# A helical minibinder against TsaE

The target is TsaE from Actinomycetes, a protein involved in making the threonylcarbamoyladenosine modification of tRNA. The site is built mostly from loops, with a few residues from strands and helices, and it mixes aromatic, aliphatic and charged side chains.

Target sequence: MKLEIPTSEAMERFGESLALVAKAGDVIVLTGELGAGKTTFARGFGRALQLTTPMSSPTFVVARTHQPSTPGEPPVVHIDAYRIGSLAEMADLDVDSDSSIILAEWAAPFASALSDSWLEIVVERPVATELVDIDSDEPRQVSLTAHGANAKNYDRHIAAAGDFS

Starting binder, 83 residues: SLEEFVREIRERIEESIRRVERLMEDASPAQRAELERLKAQLERLARRDLGDEERAERVLERLKEVNYKIGLIAVEMELEAAQ

The two are predicted to dock like this:
Amino acid sequence: MKLEIPTSEAMERFGESLALVAKAGDVIVLTGELGAGKTTFARGFGRALQLTTPMSSPTFVVARTHQPSTPGEPPVVHIDAYRIGSLAEMADLDVDSDSSIILAEWAAPFASALSDSWLEIVVERPVATELVDIDSDEPRQVSLTAHGANAKNYDRHIAAAGDFS
Amino acid sequence: SLEEFVREIRERIEESIRRVERLMEDASPAQRAELERLKAQLERLARRDLGDEERAERVLERLKEVNYKIGLIAVEMELEAAQ
């Protein structure tokens, strides 16, 4: 599935929309270059889940767990996988994917070590002329692809993304 | 601190270069050609001036993009070796 997200504010709301349909066991893999909107997406995602700490990229720490404000809701594990170089290294993080929601940046190559199924979200800046104005709030192209044996578990997210546009 | 941030970035670039060099040992000709291009990008990043936070952040994000591409090749090689 593909859609266009026209502004930073829309990207944040998109993150919120996907968070509201997320459940424990969900693995969401987020890929995008600098300035694509990954941080904005994550901020909206974490805010909608009312996490006790704001979501910011864990980068050098690799993984950070965010607890919900509401008892009984799952925690969110935020992973930045740019340092991960093998399936074994990803598995060594020993994240409890069954009881958590996982948001994993740069993790697409190694996502199968986290779960049998995952939702891949790719955020791209437009293929533009060389005169892209970085100060403009230009549209982003977003694609969603569910992978693995239980890819249908992500029909909720795909429907939410379809309703967003 | 900025000094700690810069030091971490430089260490991560060197780590990535070493990873690419290890992967090249078992790479096919096509994989090796792509790994050589990625190594050249890492070497350019290693030479960048990290004199302020904004420059350092840009280099870090570029490193993440390069590492993603290295990761795609690494997984391809793992799957081929398992055959």

The binder meets the site with its first and third helices. Each design changes a single binder residue and is compared with the baseline, the best design up to that point. All structures and effects on binding described here come from prediction, not from laboratory tests.

## Helix 3 beside the target's Pro109 and Phe110

The first mutation is G71A. The binder's Gly71, having no side chain, only grazes the target's Pro109 and Phe110. In the prediction, G71A seems to help binding, and this design becomes the baseline.

Ala71 rests against both target residues. Its methyl group probably fills a small hydrophobic gap, and alanine also favors a helix more than glycine does, so packing and helix stability may both contribute.

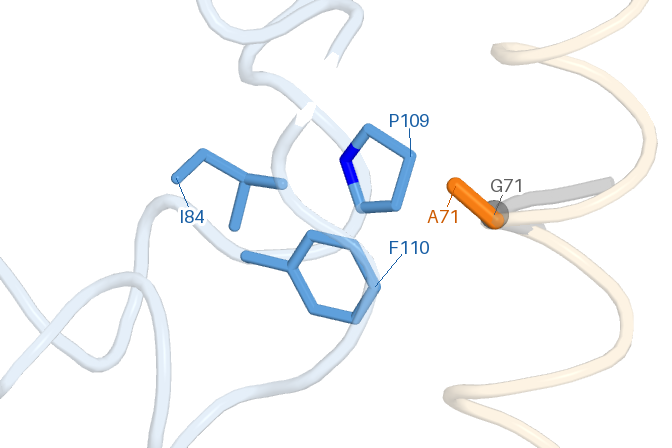
G71A is shown with the old residue in gray, the new one in orange and the target's Ile84, Pro109 and Phe110 in blue. Here and below, any dashes link polar atoms that lie close in one sampled model; a bond that most other predictions lack is treated as absent in the text.

## Helix 1 facing the target's Phe60, Tyr82 and Arg83

E8Y replaces a binder glutamate that lies against the target's Phe60. Versus the baseline, the E8Y variant is predicted to bind about equally well, and it is not kept.

Tyr8 contacts the target's Thr59 and Phe60 and hydrogen-bonds to Tyr82 and the Thr59 backbone. The binder's Phe5 also reaches Thr59. However, its Arg12 loses Phe60, and its Leu60 loses both Thr59 and Phe60. The ring appears to trade existing contacts for new ones, which is why a mutation must be read together with its neighbors.

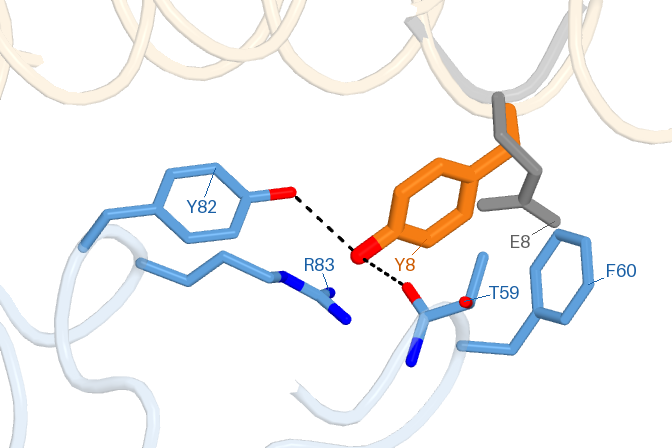
E8Y is shown with the target's Thr59, Phe60, Tyr82 and Arg83.

R12L changes the binder's Arg12, which touches the target's Phe60 and Arg83, placing like charges close together. What R12L is predicted to do to binding is weaken it, so the baseline stands.

Leu12 contacts Phe60, Tyr82 and Arg83, but the binder's Leu60 and Leu63 both come away from Tyr82. Removing the repulsion is evidently not enough, perhaps because the branched side chain disturbs the packing around that ring and offers Arg83 no polar partner.

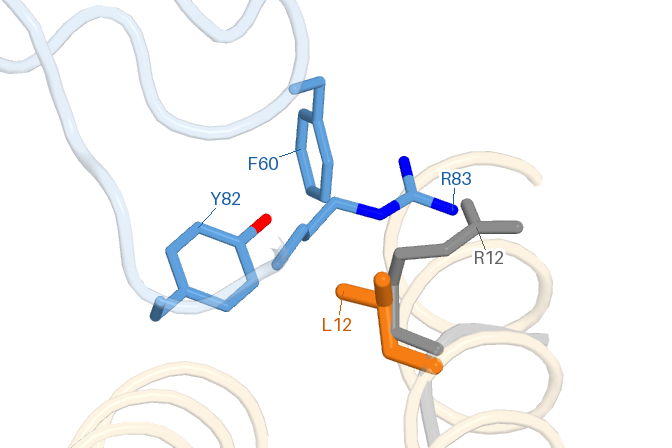
R12L is shown with the target's Phe60, Tyr82 and Arg83.

R12D starts from the same arginine, with its contact to Phe60 and its unfavorable closeness to Arg83. Introducing R12D increases the binder's predicted affinity, and G71A/R12D becomes the baseline.

Asp12 hydrogen-bonds to the target's Tyr82 and forms a salt bridge with Arg83, touching both. The binder's Glu8 now pairs with Arg83 too, while Glu15 loses its salt bridge and Arg19 its backbone hydrogen bond to that residue. The likely gain comes from turning repulsion into attraction with a short side chain that can also engage the tyrosine.

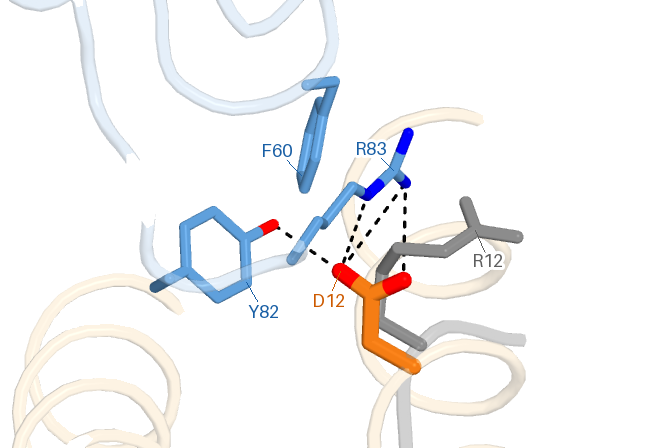
R12D is shown with the target's Phe60, Tyr82 and Arg83.

D12P replaces that aspartate, the partner of both Tyr82 and Arg83. The computed effect on target engagement is a reduction, and Asp12 stays.

Pro12 merely touches Arg83. The binder's Glu8 also loses its salt bridge, although Glu15 regains its own. Proline cannot supply either of the aspartate's polar interactions, and because it lacks a backbone NH it may strain the helix as well.

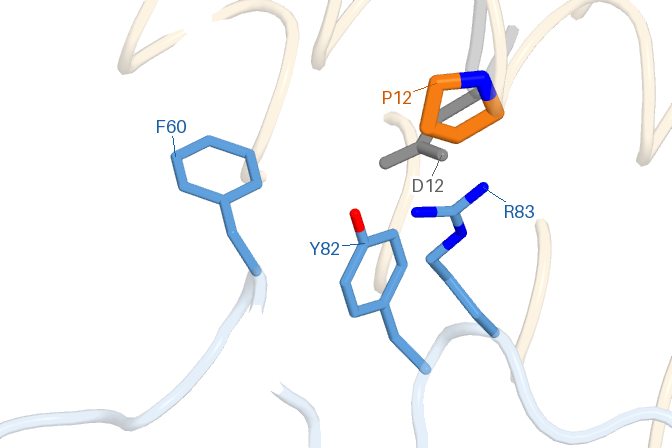
D12P is shown with the target's Phe60, Tyr82 and Arg83.

## The center of the site and its flanks

K64L alters the binder's Lys64 on helix 3, which lies along the target's Tyr82 and Trp106 and forms a salt bridge with Asp80. In the prediction, K64L seems to hurt binding severely, and it is dropped.

Leu64 still touches both aromatic residues, but the salt bridge is gone. Lysine does a double job here: its hydrocarbon stem covers the rings and its charged tip meets the acid. Leucine can do only the first, probably leaving Asp80 partly covered without a countercharge.

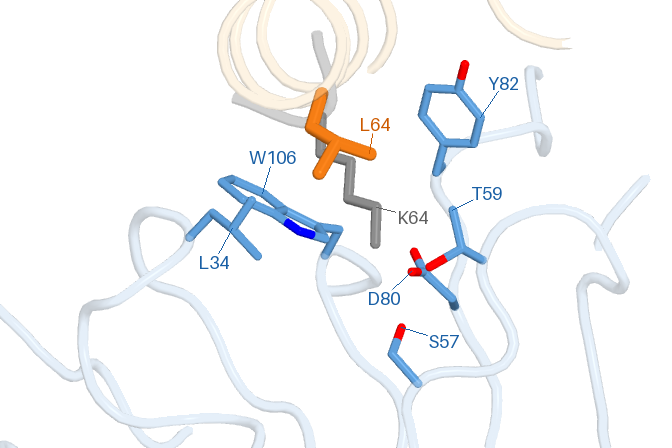
K64L is shown with the target's Leu34, Ser57, Thr59, Asp80, Tyr82 and Trp106.

Back on helix 1, E8R reverses the charge of Glu8, which in this baseline touches the target's Phe60 and pairs with Arg83. Versus the baseline, the E8R variant is expected to be about as good a binder, and Glu8 is retained.

Arg8 keeps the Phe60 contact but puts a positive charge near Arg83. That this costs so little suggests the Glu8 salt bridge is dispensable, possibly because Asp12 already pairs with the same arginine. Salt bridges that look alike in a structure need not be worth the same.

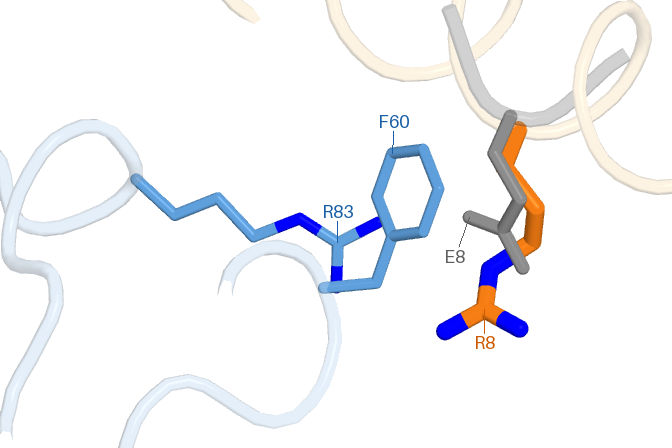
E8R is shown with the target's Phe60 and Arg83.

N67S shortens the binder's Asn67, which hydrogen-bonds to the backbone of the target's Tyr82. What this does to modelled binding is weaken it, so Asn67 stays.

Ser67 touches Tyr82 without making the hydrogen bond, and farther along the helix Glu78 loses the target's Leu87. Serine is probably too short to reach the backbone. Being polar is of little use unless the side chain also has the right length.

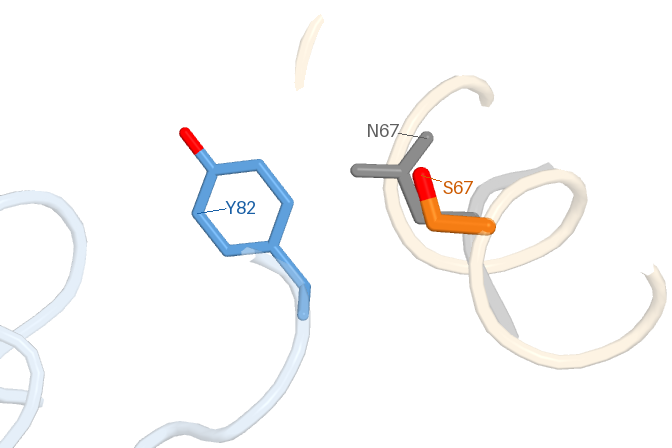
N67S is shown with the target's Tyr82.

E78L changes the binder's Glu78, near the end of helix 3, where it rests against the target's Leu87. Introducing E78L lowers the predicted affinity, and the baseline is unchanged.

Pairing leucine with leucine sounds attractive, yet Leu78 makes only glancing contact with Leu87. The salt bridge between the binder's Arg19 and the target's Glu89 also disappears. The branched side chain may fit this edge less well than the longer, more flexible glutamate.

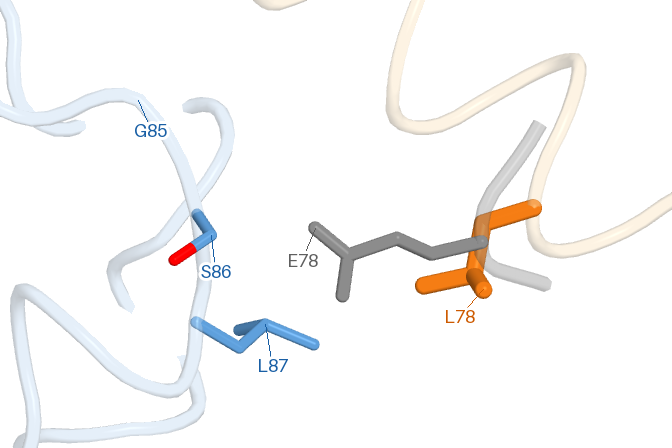
E78L is shown with the target's Gly85, Ser86 and Leu87.

E8Y now returns on the G71A/R12D baseline, where Glu8 has the salt bridge to the target's Arg83 as well as the Phe60 contact. Computed target engagement is reduced, and the mutation is not kept.

Tyr8 contacts Phe60 and Arg83 and hydrogen-bonds to Tyr82, while the binder's Leu60 loses Phe60. The lost salt bridge is an unconvincing explanation, since Arg8 also gives it up. More plausibly, the ring, which no longer reaches Thr59, displaces packing with less in return, or crowds Asp12 at Tyr82. A mutation that is neutral in one background can be costly in another.

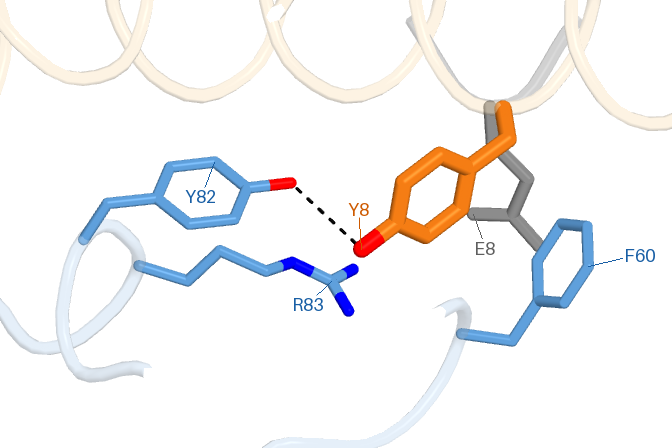
E8Y is shown in the Asp12 background with the target's Phe60, Tyr82 and Arg83.

## The outer contacts of both helices

L72A trims the binder's Leu72, which leans on the target's Pro109. In the prediction, L72A seems not to matter much for binding, and the baseline stays as it is.

Ala72 hardly reaches Pro109, while the binder's Tyr68 picks up a contact with the target's Ala108. Either the leucine contributes little, or the neighbor's new contact makes up for its loss.

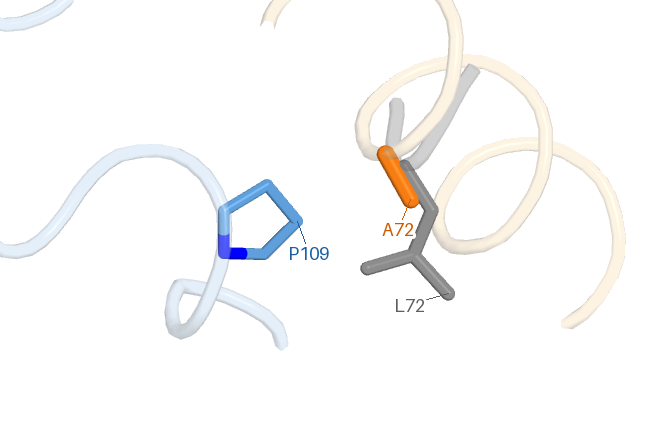
L72A is shown with the target's Pro109.

E78H again replaces the glutamate that rests against the target's Leu87. Versus the baseline, the E78H variant is predicted to be a comparable binder, and it is not adopted.

His78 preserves the Leu87 contact. Taken with E78L, this suggests that a negative charge is unnecessary here, and that what counts is a side chain, perhaps preferably a polar one, that stays in touch with Leu87.

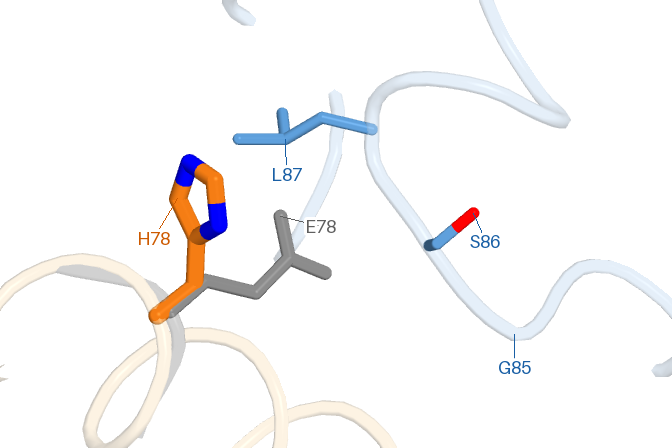
E78H is shown with the target's Gly85, Ser86 and Leu87.

F5Q changes the binder's Phe5, near the start of helix 1, which touches the target's Phe60. What F5Q does to predicted binding is leave it about as it is, so Phe5 remains.

Gln5 also lies against Phe60. This peripheral contact apparently does not need an aromatic ring, and the glutamine side chain may cover enough of the same surface.

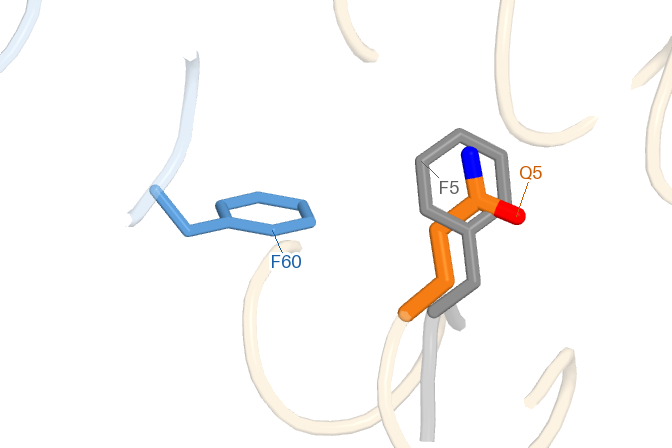
F5Q is shown with the target's Phe60.

L72W enlarges the binder's Leu72, whose contact is with the target's Pro109. Introducing L72W raises the predicted affinity, and G71A/R12D/L72W becomes the baseline.

Trp72 spans both Ala108 and Pro109, and the binder's Val75 shifts its contact from Pro109 to Leu87. Aromatic faces sit well against proline rings, and the broad indole probably covers surface that neither leucine nor alanine can reach. A position that tolerates trimming may still have something to gain from a larger residue.

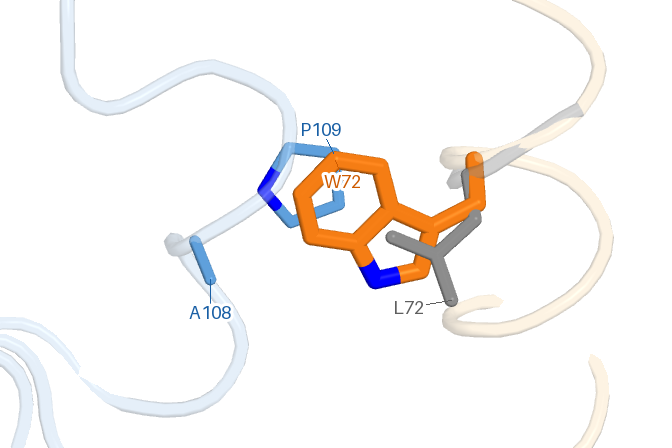
L72W is shown with the target's Ala108 and Pro109.

Y68V shrinks the binder's Tyr68, which contacts the target's Thr31, Trp106 and Pro109. Computed target engagement falls relative to the baseline, and Tyr68 is kept.

Val68 still touches Trp106 and Pro109 but cannot reach Thr31. The binder's Val75 and Glu78 lose interactions with Leu87, and a new salt bridge from its Glu61 to the target's Lys38 does not make up the difference. The tyrosine probably fills this space and helps seat the helix, whereas valine is smaller and less suited to helices.

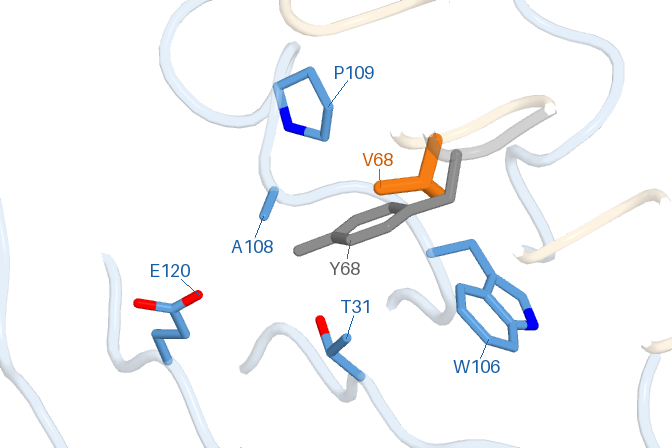
Y68V is shown with the target's Thr31, Trp106, Ala108, Pro109 and Glu120.

## The whole interface

The best design is G71A/R12D/L72W. It is predicted to bind far better than the starting binder, and its interface is modelled with confidence.

Final sequence: SLEEFVREIREDIEESIRRVERLMEDASPAQRAELERLKAQLERLARRDLGDEERAERVLERLKEVNYKIAWIAVEMELEAAQ

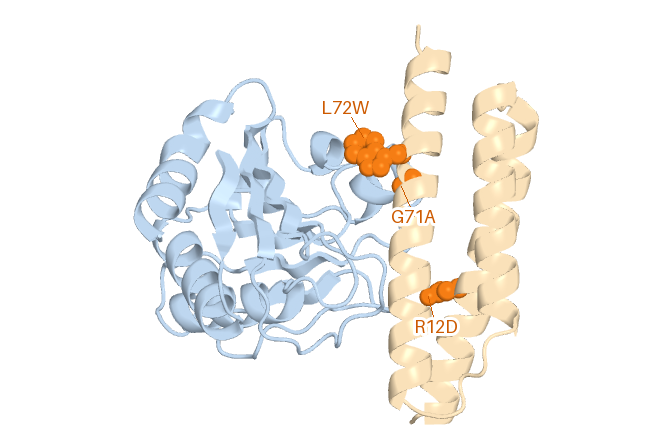
The final complex is shown with the target in pale blue, the binder in pale orange and the side chains that differ from the start as orange spheres.

At the center of the site, the predictions favor precisely placed polar groups. Binder position 64 wants a long, positively charged side chain that passes the target's Tyr82 and Trp106 to reach Asp80. Position 12 wants a short acid for Tyr82 and Arg83, and position 67 an amide that reaches the Tyr82 backbone.

Around the target's Pro109, the predictions favor hydrophobic side chains sized to the space: tyrosine at binder position 68, alanine at 71 and tryptophan at 72. The edges are more forgiving, accepting phenylalanine or glutamine at 5, glutamate or arginine at 8, and glutamate or histidine at 78.

The predictions argue above all against replacing Lys64 with a hydrophobic residue such as leucine. They also disfavor arginine, leucine or proline at 12, tyrosine at 8 alongside Asp12, leucine at 78, and shorter side chains at 67 and 68.